Designing a nanobody against a PepSY domain-containing protein

The target was a PepSY domain-containing protein from the Bacteroidota/Chlorobiota group.

Target sequence: MLDVKEATQVALSYFEDLYGEDAFSNVLLEEVEREEEDDTPYWLITIGFTETESEGPMGSLASNRRYKRFKVDAETGEVLSMKIRSVKNA

Starting nanobody, numbered sequentially along the chain: EVQLVESGGGTVQPGGSLRLSCEVSGTGVTIQLYGWDRQAPGKQRELVATIVGDTKTFYADSVKGRFAISRDKDKNTVYLEMNNLKPEDTAVYYCDVLWVPDGGLAVHESWGQGTQVTVSS

In silico complex, binder last:
């Protein structure tokens, strides 16, 4: 069964495999939760990152902080989903 | 390019306490999580405690309620408070981090040299 370190490695590796090394900066594990559905344990791993804009003067100044939430099966290590995590509005 | 130095190990009687420290250094990297692993002779290495950010903690069942992980963000130091120690806690304890190079996505893991904890009757 995966511990939090293994689940984090899975999520970060999955993210890297999809997007490649150069697409983002300031990659950070932001949130971690352990949950269970129907007696199946899983990890929710939230990765924050900044899209690097390379066009024009305004592009280099922009900070575009985005978040992805990974659902990782704690028994198998399978990434069950990767979804956009939106900043919550009141 | 991440270096970790553990300290605070030693020999104690069953029921005793120890506090382990780990200083983490490195430039051009962002630490994703801090942890403590341990390995007893002839056993597999196991994760005993993890801290994410400043406050989110996870523990192995075998140490839950007895060990407490914390960190001092101002000093880049992580601690493991070990209480009610038992002979089965005897092991080399390693400070452990996952990190990502600045400007990259590749995840890396680094360990320190380890510090010996011995619990003997």
């Amino acid at each position: 069964m995966l511990d939090v370190k293994e689940a984090t490695q899975v999520a970060l590796s999955y993210f890297e495999d999809l997007y490649g090394e150069d697409a983002f900066s300031n990659v950070l594990l932001e949130e971690v939760e352990r949950e269970e559905e129907d007696d199946t344990p899983y990890w929710l791993i939230t990765i924050g990152f900044t899209e690097t804009e390379s066009e024009g003067p305004m592009g280099s100044l922009a900070s575009n902080r985005r978040y992805k939430r990974f659902k990782v099966d704690a028994e198998t290590g399978e990434v069950l989903s990767m979804k956009i995590r939106s900043v919550k509005n009141a | 390019e991440v270096q970790l130095v553990e300290s605070g190990g030693g020999t104690v009687q069953p029921g005793g306490s120890l506090r382990l420290s780990c200083e983490v250094s490195g430039t051009g990297v962002t630490i994703q999580l801090y942890g403590w692993d341990r390995q007893a002779p002839g056993k597999q290495r196991e994760l005993v405690a993890t801290i994410v950010g400043d406050t989110k903690t996870f523990y192995a069942d075998s140490v839950k309620g007895r060990f407490a992980i914390s960190r001092d963000k101002d000093k880049n130091t992580v601690y493991l408070e070990m209480n009610n120690l038992k002979p089965e806690d005897t092991a080399v304890y390693y400070c452990d981090v996952l990190w990502v190079p600045d400007g990259g996505l590749a995840v890396h893991e680094s360990w320190g040299q380890g510090t010996q904890v011995t619990v003997s009757s």

All structures and binding effects described here were predicted from computer models, not measured.

1. The change E109Y replaced a CDR3 glutamate that formed a salt bridge with Lys5, on a target helix. Predicted binding was essentially unchanged, so the starting design remained the parent, the best design so far. Tyrosine lay against Lys5 and hydrogen-bonded to it, apparently a fair exchange for the charge pair.

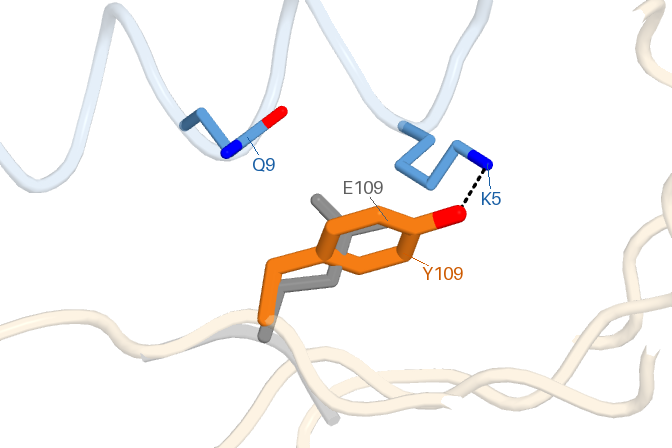
E109Y beside target Lys5 and Gln9, with the old side chain in gray, the new one in orange and target residues in blue. The close-ups each come from a single predicted structure, whose polar contacts are dashed; the discussion ignores those that don't recur across predictions.

2. In CDR3, Leu105 rested against target Phe15, Glu16 and Val27. The L105H mutant came out level with the parent in the prediction and was not kept. Histidine touched target Glu16 and Gly20 and hydrogen-bonded to the Gly20 backbone, while binder Gln32 reached target Leu12. These gains may have offset the lost hydrophobic contacts.

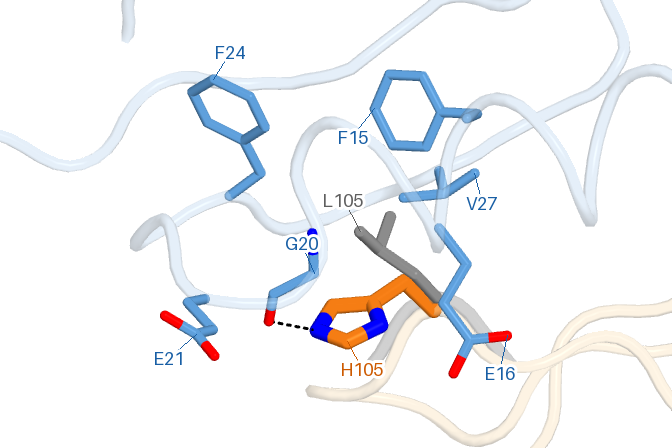
L105H with target Phe15, Glu16, Gly20 and Val27.

3. D96I and A106G were combined in CDR3, where Asp96 formed a salt bridge with target Lys5 and Ala106 grazed target Glu16. The pair was expected to hurt and was dropped. Ile96 still touched Lys5, and the Gly106 backbone hydrogen-bonded to Glu16, but binder Leu105 left target Phe15 and Val27. Either the missing charge or a looser loop could have been responsible.

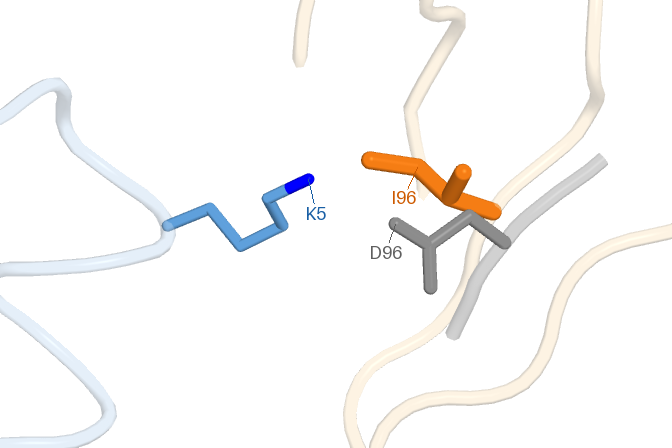
D96I next to target Lys5.

4. This mutant carried K56E and L98S. Lys56 in CDR2 formed a salt bridge with target Glu33, and Leu98 in CDR3 lay across Lys5, Thr8 and Gln9 of the target helix. It came out far behind in the prediction. Both new residues made only marginal contact, and binder Gln32 lost its hydrogen bond to the target Leu29 backbone. Charge reversal and lost packing were both plausible causes.

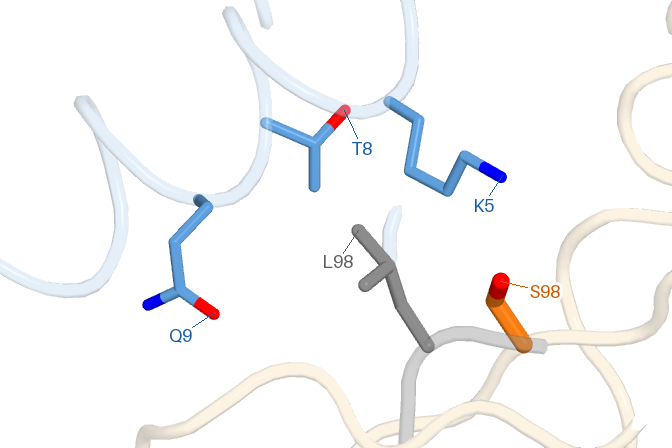
L98S with target Lys5, Thr8 and Gln9.

5. F58D replaced a CDR2 ring that nestled against target Val4, Val32 and Trp43. The change was predicted to impair binding. Aspartate only brushed Trp43, and the salt bridge from binder Lys56 to target Glu33 disappeared. A short, charged side chain probably could not cover this hydrophobic patch.

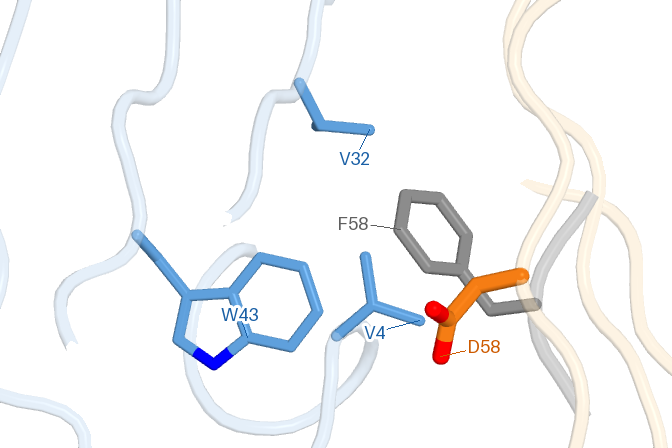
F58D with target Val4, Val32 and Trp43.

6. A106R lengthened the CDR3 residue that only just reached target Glu16. It was predicted to boost binding, and the mutant became the parent. Arginine lay along Glu16 and formed a salt bridge with it, suggesting that length and positive charge made use of an acidic group that alanine could not engage.

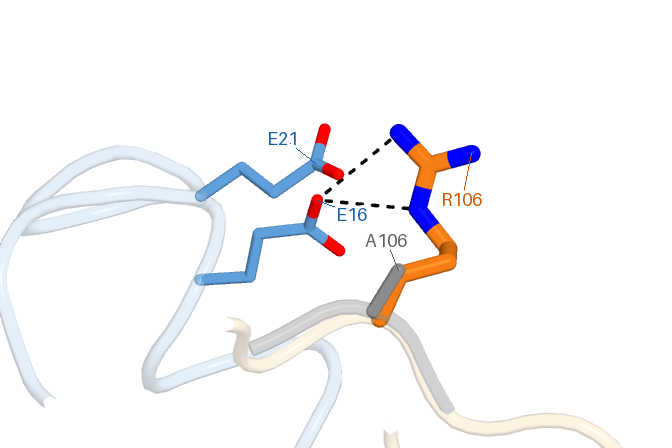
A106R with target Glu16 and Glu21.

7. T30K altered a CDR1 residue that skimmed target Val27 and Leu28, while L98D replaced the leucine on the target helix. Together they were expected to hurt badly. The model could not place the nanobody reliably, so no new contacts could be read. Putting a charge into the leucine's site may have been costly, but the changes were not separated.

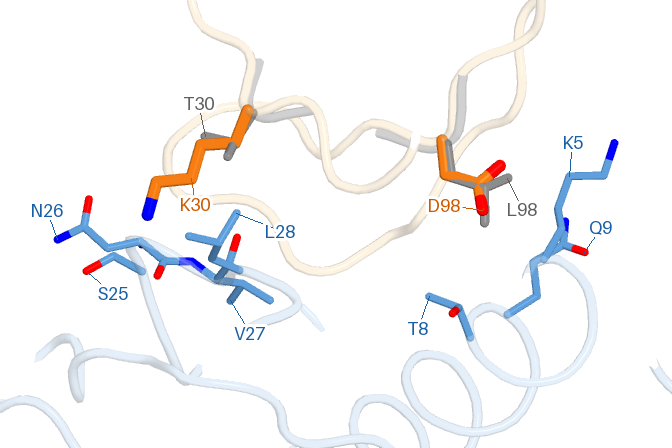
L98D and T30K overlaid on the parent's pose, with target Lys5, Thr8, Gln9, Val27 and Leu28.

8. L98W put a much larger side chain where leucine met target Lys5, Thr8 and Gln9. It was predicted to diminish binding sharply, and again the binding pose was uncertain. Since this change stood alone, hydrophobic character was evidently not enough. The site probably required something close to leucine's size and shape.

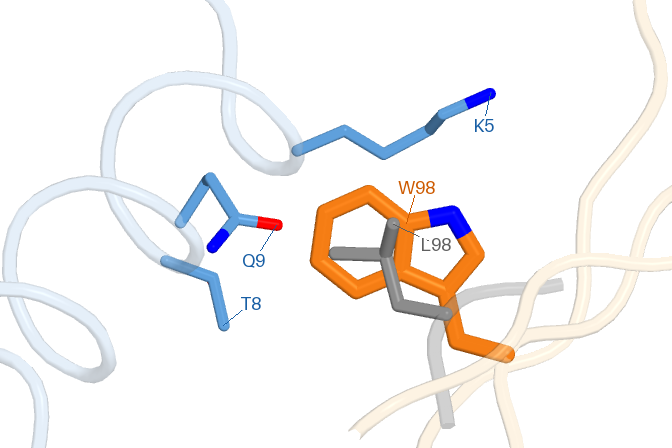
L98W with target Lys5, Thr8 and Gln9.

9. Thr50 in CDR2 touched target Val4 and was enlarged by T50F. The prediction put this mutant far behind the parent. The ring reached both Val4 and Lys5, yet binder Arg106 lost its salt bridge to target Glu16, and binder Val107 left target Gln9. The added bulk may have shifted the nanobody enough to disturb CDR3.

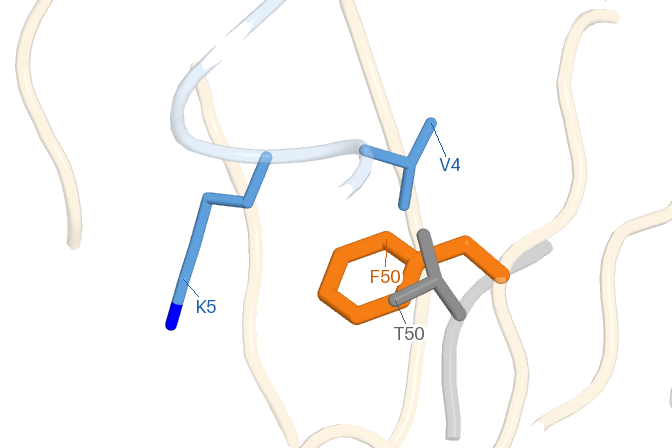
T50F with target Val4 and Lys5.

10. L33V shortened a CDR1 side chain that contacted target Lys5 and Thr8 on the helix and Leu29 on a strand. The change was expected to hurt. Valine was left at the fringe of these residues, probably because it lacked the reach to fill the space between helix and strand.

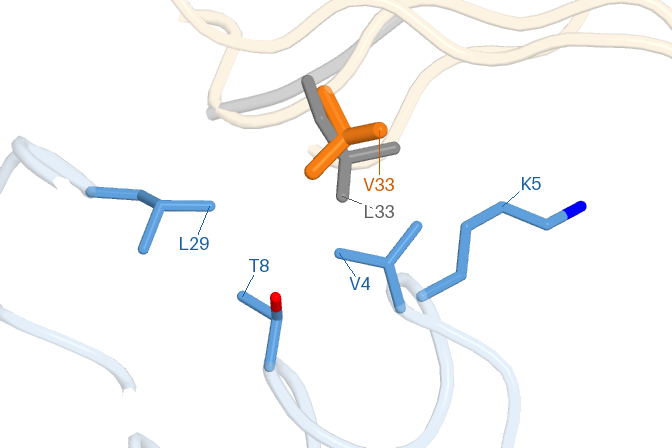
L33V with target Lys5, Thr8 and Leu29.

11. Val52 in CDR2 sat against target Leu29 and Val32. Lengthening it with V52M was predicted to impair binding. Methionine added contacts with target Glu30 and Glu31, but packing was lost between binder Leu33 and target Lys5 and between binder Arg106 and target Glu16. A wider local footprint seemed to come at the expense of the overall fit.

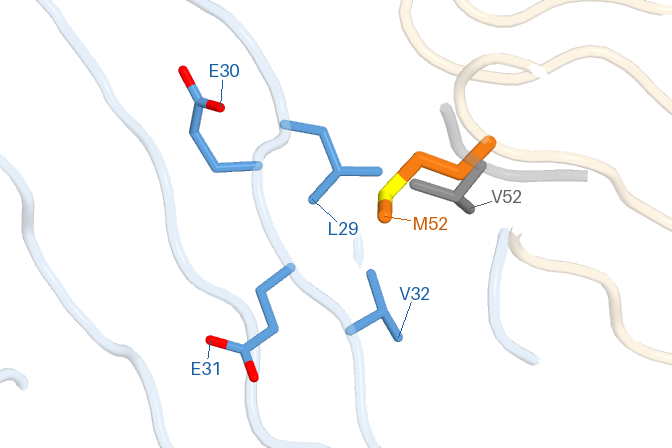
V52M with target Leu29, Glu30, Glu31 and Val32.

12. I31T and F58M changed a CDR1 residue that grazed target Leu28 and the ring on target Val4, Val32 and Trp43. This mutant came out well behind in the prediction, a large setback. Thr31 made no stable contact, and Met58 traded Val4 for target Arg34. Binder Leu33 also left target Lys5 and Thr8, and binder Lys56 lost its salt bridge. Removing the ring may have contributed, though its share was not isolated.

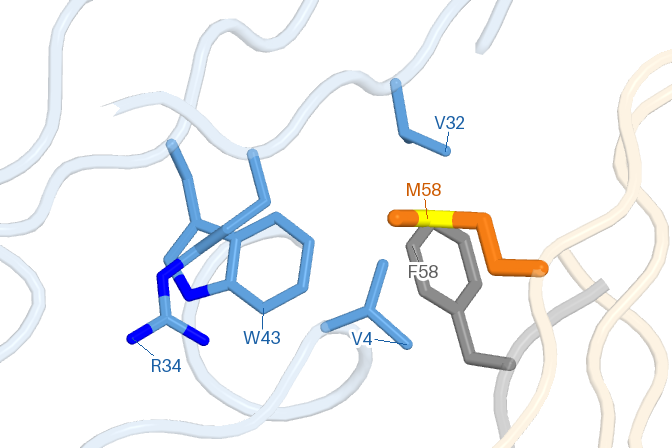
F58M with target Val4, Val32, Arg34 and Trp43.

13. V100A and V107I were made together in CDR3. Val100 lightly touched target Leu12 and Val27, and Val107 lay against target Gln9 and Leu12. Predicted binding was greatly diminished. Ala100 had no lasting contact, Ile107 kept the same partners, and binder Arg106 and Glu109 lost some packing. These modest shifts did not readily explain so large an effect.

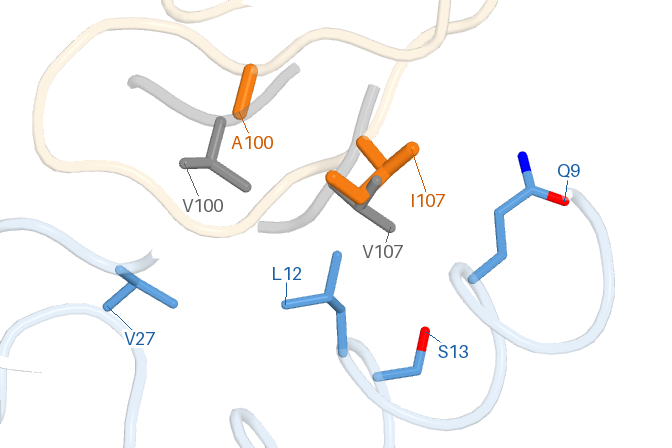
V107I and V100A with target Gln9, Leu12 and Val27.

14. F58L placed an aliphatic side chain where the ring met target Val4, Val32 and Trp43. The mutant fell behind in the prediction. Leucine kept those partners, but binder Lys56 lost its salt bridge to target Glu33, as in the other mutants at position 58. Binder Leu33 and Leu98 also lost helix contacts. The broad ring probably helped to position the surrounding interface.

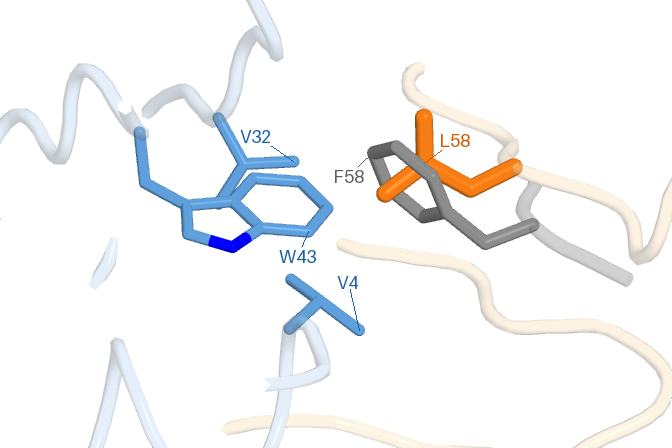
F58L with target Val4, Val32 and Trp43.

15. L98P and L105M replaced the leucine on the target helix and the one against target Phe15, Glu16 and Val27, whose backbone also hydrogen-bonded to that of target Glu21. The pair was predicted to impair binding severely, and no dependable pose emerged. Proline could have distorted the base of CDR3, but methionine's part remained unknown.

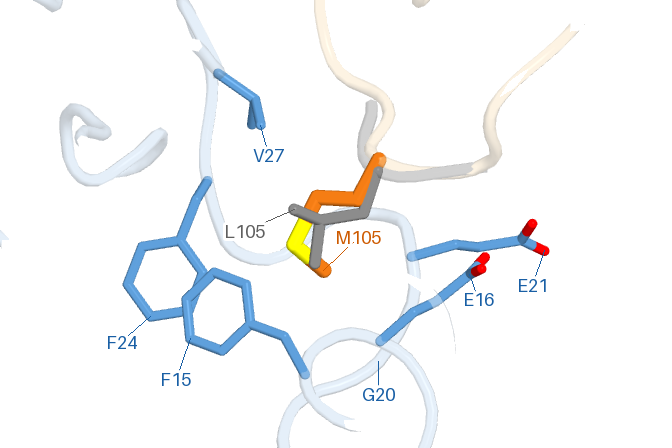
L105M with target Phe15, Glu16, Glu21 and Val27.

16. G104I was combined with E109Y. Gly104 in CDR3 only skirted target Glu21, Phe24 and Val27, while Glu109 paired with target Lys5. The mutant came out ahead in the prediction and became the parent. Binder Ile104 and Leu105 now pressed against Glu21 in the target loop, and Tyr109 hydrogen-bonded to Lys5, although binder Leu33 left target Leu29. E109Y had been neutral in an earlier parent, which pointed toward the added loop packing, but G104I was never tested alone.

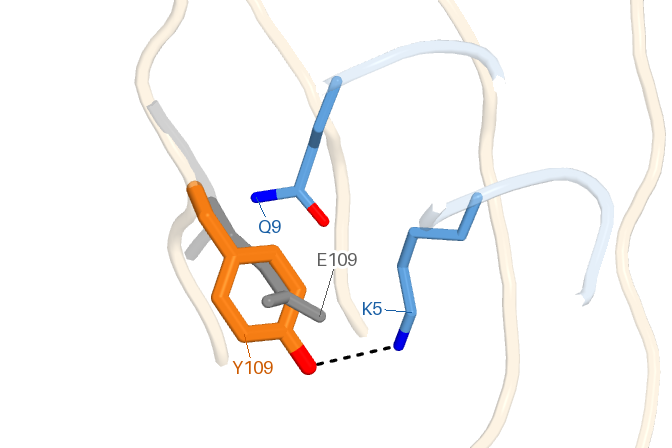
E109Y with target Lys5 and Gln9.

17. P101R changed a CDR3 residue that had no persistent contact with the target. It was predicted to improve binding and was carried forward. Arginine made no stable contact either, but binder Leu105 gained one with target Phe24. The benefit was presumably indirect, perhaps from a relaxed loop or attraction to the acidic target; the contacts did not settle the question.

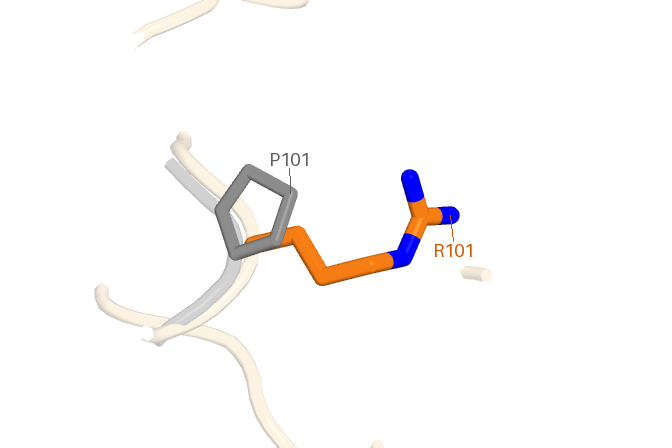
P101R, with no target residue close enough to be drawn.

18. T50V and D96W replaced the threonine on target Val4 and the aspartate paired with target Lys5. They were expected to hurt considerably. Val50 and Trp96 kept the same partners, but the salt bridge was gone, binder Leu105 left target Phe24, and binder Val107 left target Gln9. As in mutant 3, losing Asp96 was a plausible cause that could not be separated from the accompanying change.

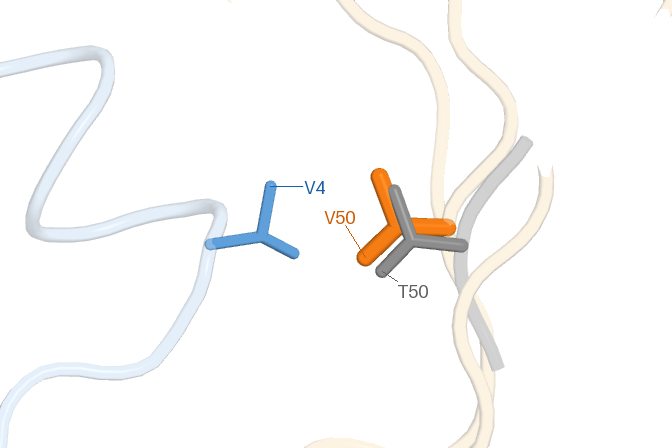
T50V next to target Val4.

19. L105D replaced a leucine that now contacted target Phe15, Glu16, Glu21, Phe24 and Val27. The change was predicted to diminish binding drastically. Aspartate scarcely reached Glu16, the backbone hydrogen bond to Glu21 was lost, and so was a salt bridge from binder Arg106 to Glu21. Histidine had been tolerated earlier, so the likely problem was a short, negative side chain among hydrophobic and acidic residues.

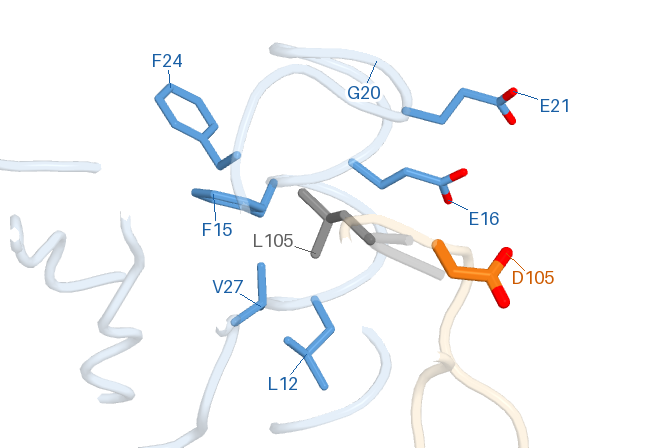
L105D with target Phe15, Glu16, Glu21, Phe24 and Val27.

The best design was mutant 17, carrying P101R, G104I, A106R and E109Y. It came out far ahead of the starting nanobody in the prediction, with a confidently modelled interface.

Final sequence: EVQLVESGGGTVQPGGSLRLSCEVSGTGVTIQLYGWDRQAPGKQRELVATIVGDTKTFYADSVKGRFAISRDKDKNTVYLEMNNLKPEDTAVYYCDVLWVRDGILRVHYSWGQGTQVTVSS

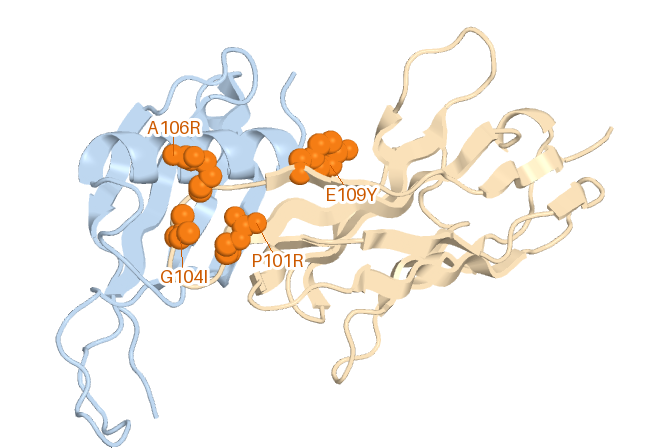
The final complex, with the target in pale blue, the binder in pale orange and the side chains that differ from the start as orange spheres.

Against this target, the predictions favored closely fitted hydrophobic side chains flanked by complementary charges. The helix face around target Lys5 and Thr8 preferred leucines at binder positions 33 and 98, and the patch of target Val4, Val32 and Trp43 preferred phenylalanine at 58. Beside these, compact residues at binder positions 50 and 52 fared better than larger ones. The best design also retained salt bridges from binder Asp37 and Asp96 to target Lys5 and from binder Lys56 to target Glu33, though none was tested alone. Either glutamate or tyrosine served at binder position 109.

The predicted gains came from CDR3, near target Glu16 and the Glu21 loop. They favored arginine at binder positions 106 and 101, and isoleucine at 104 in company with Tyr109, while leucine at 105 covered target Phe15, Phe24 and Val27. The predictions argued against acidic residues at binder positions 58 and 105, shortening Leu33, replacing Leu98, and adding bulk that gained local contacts while loosening the rest of the interface.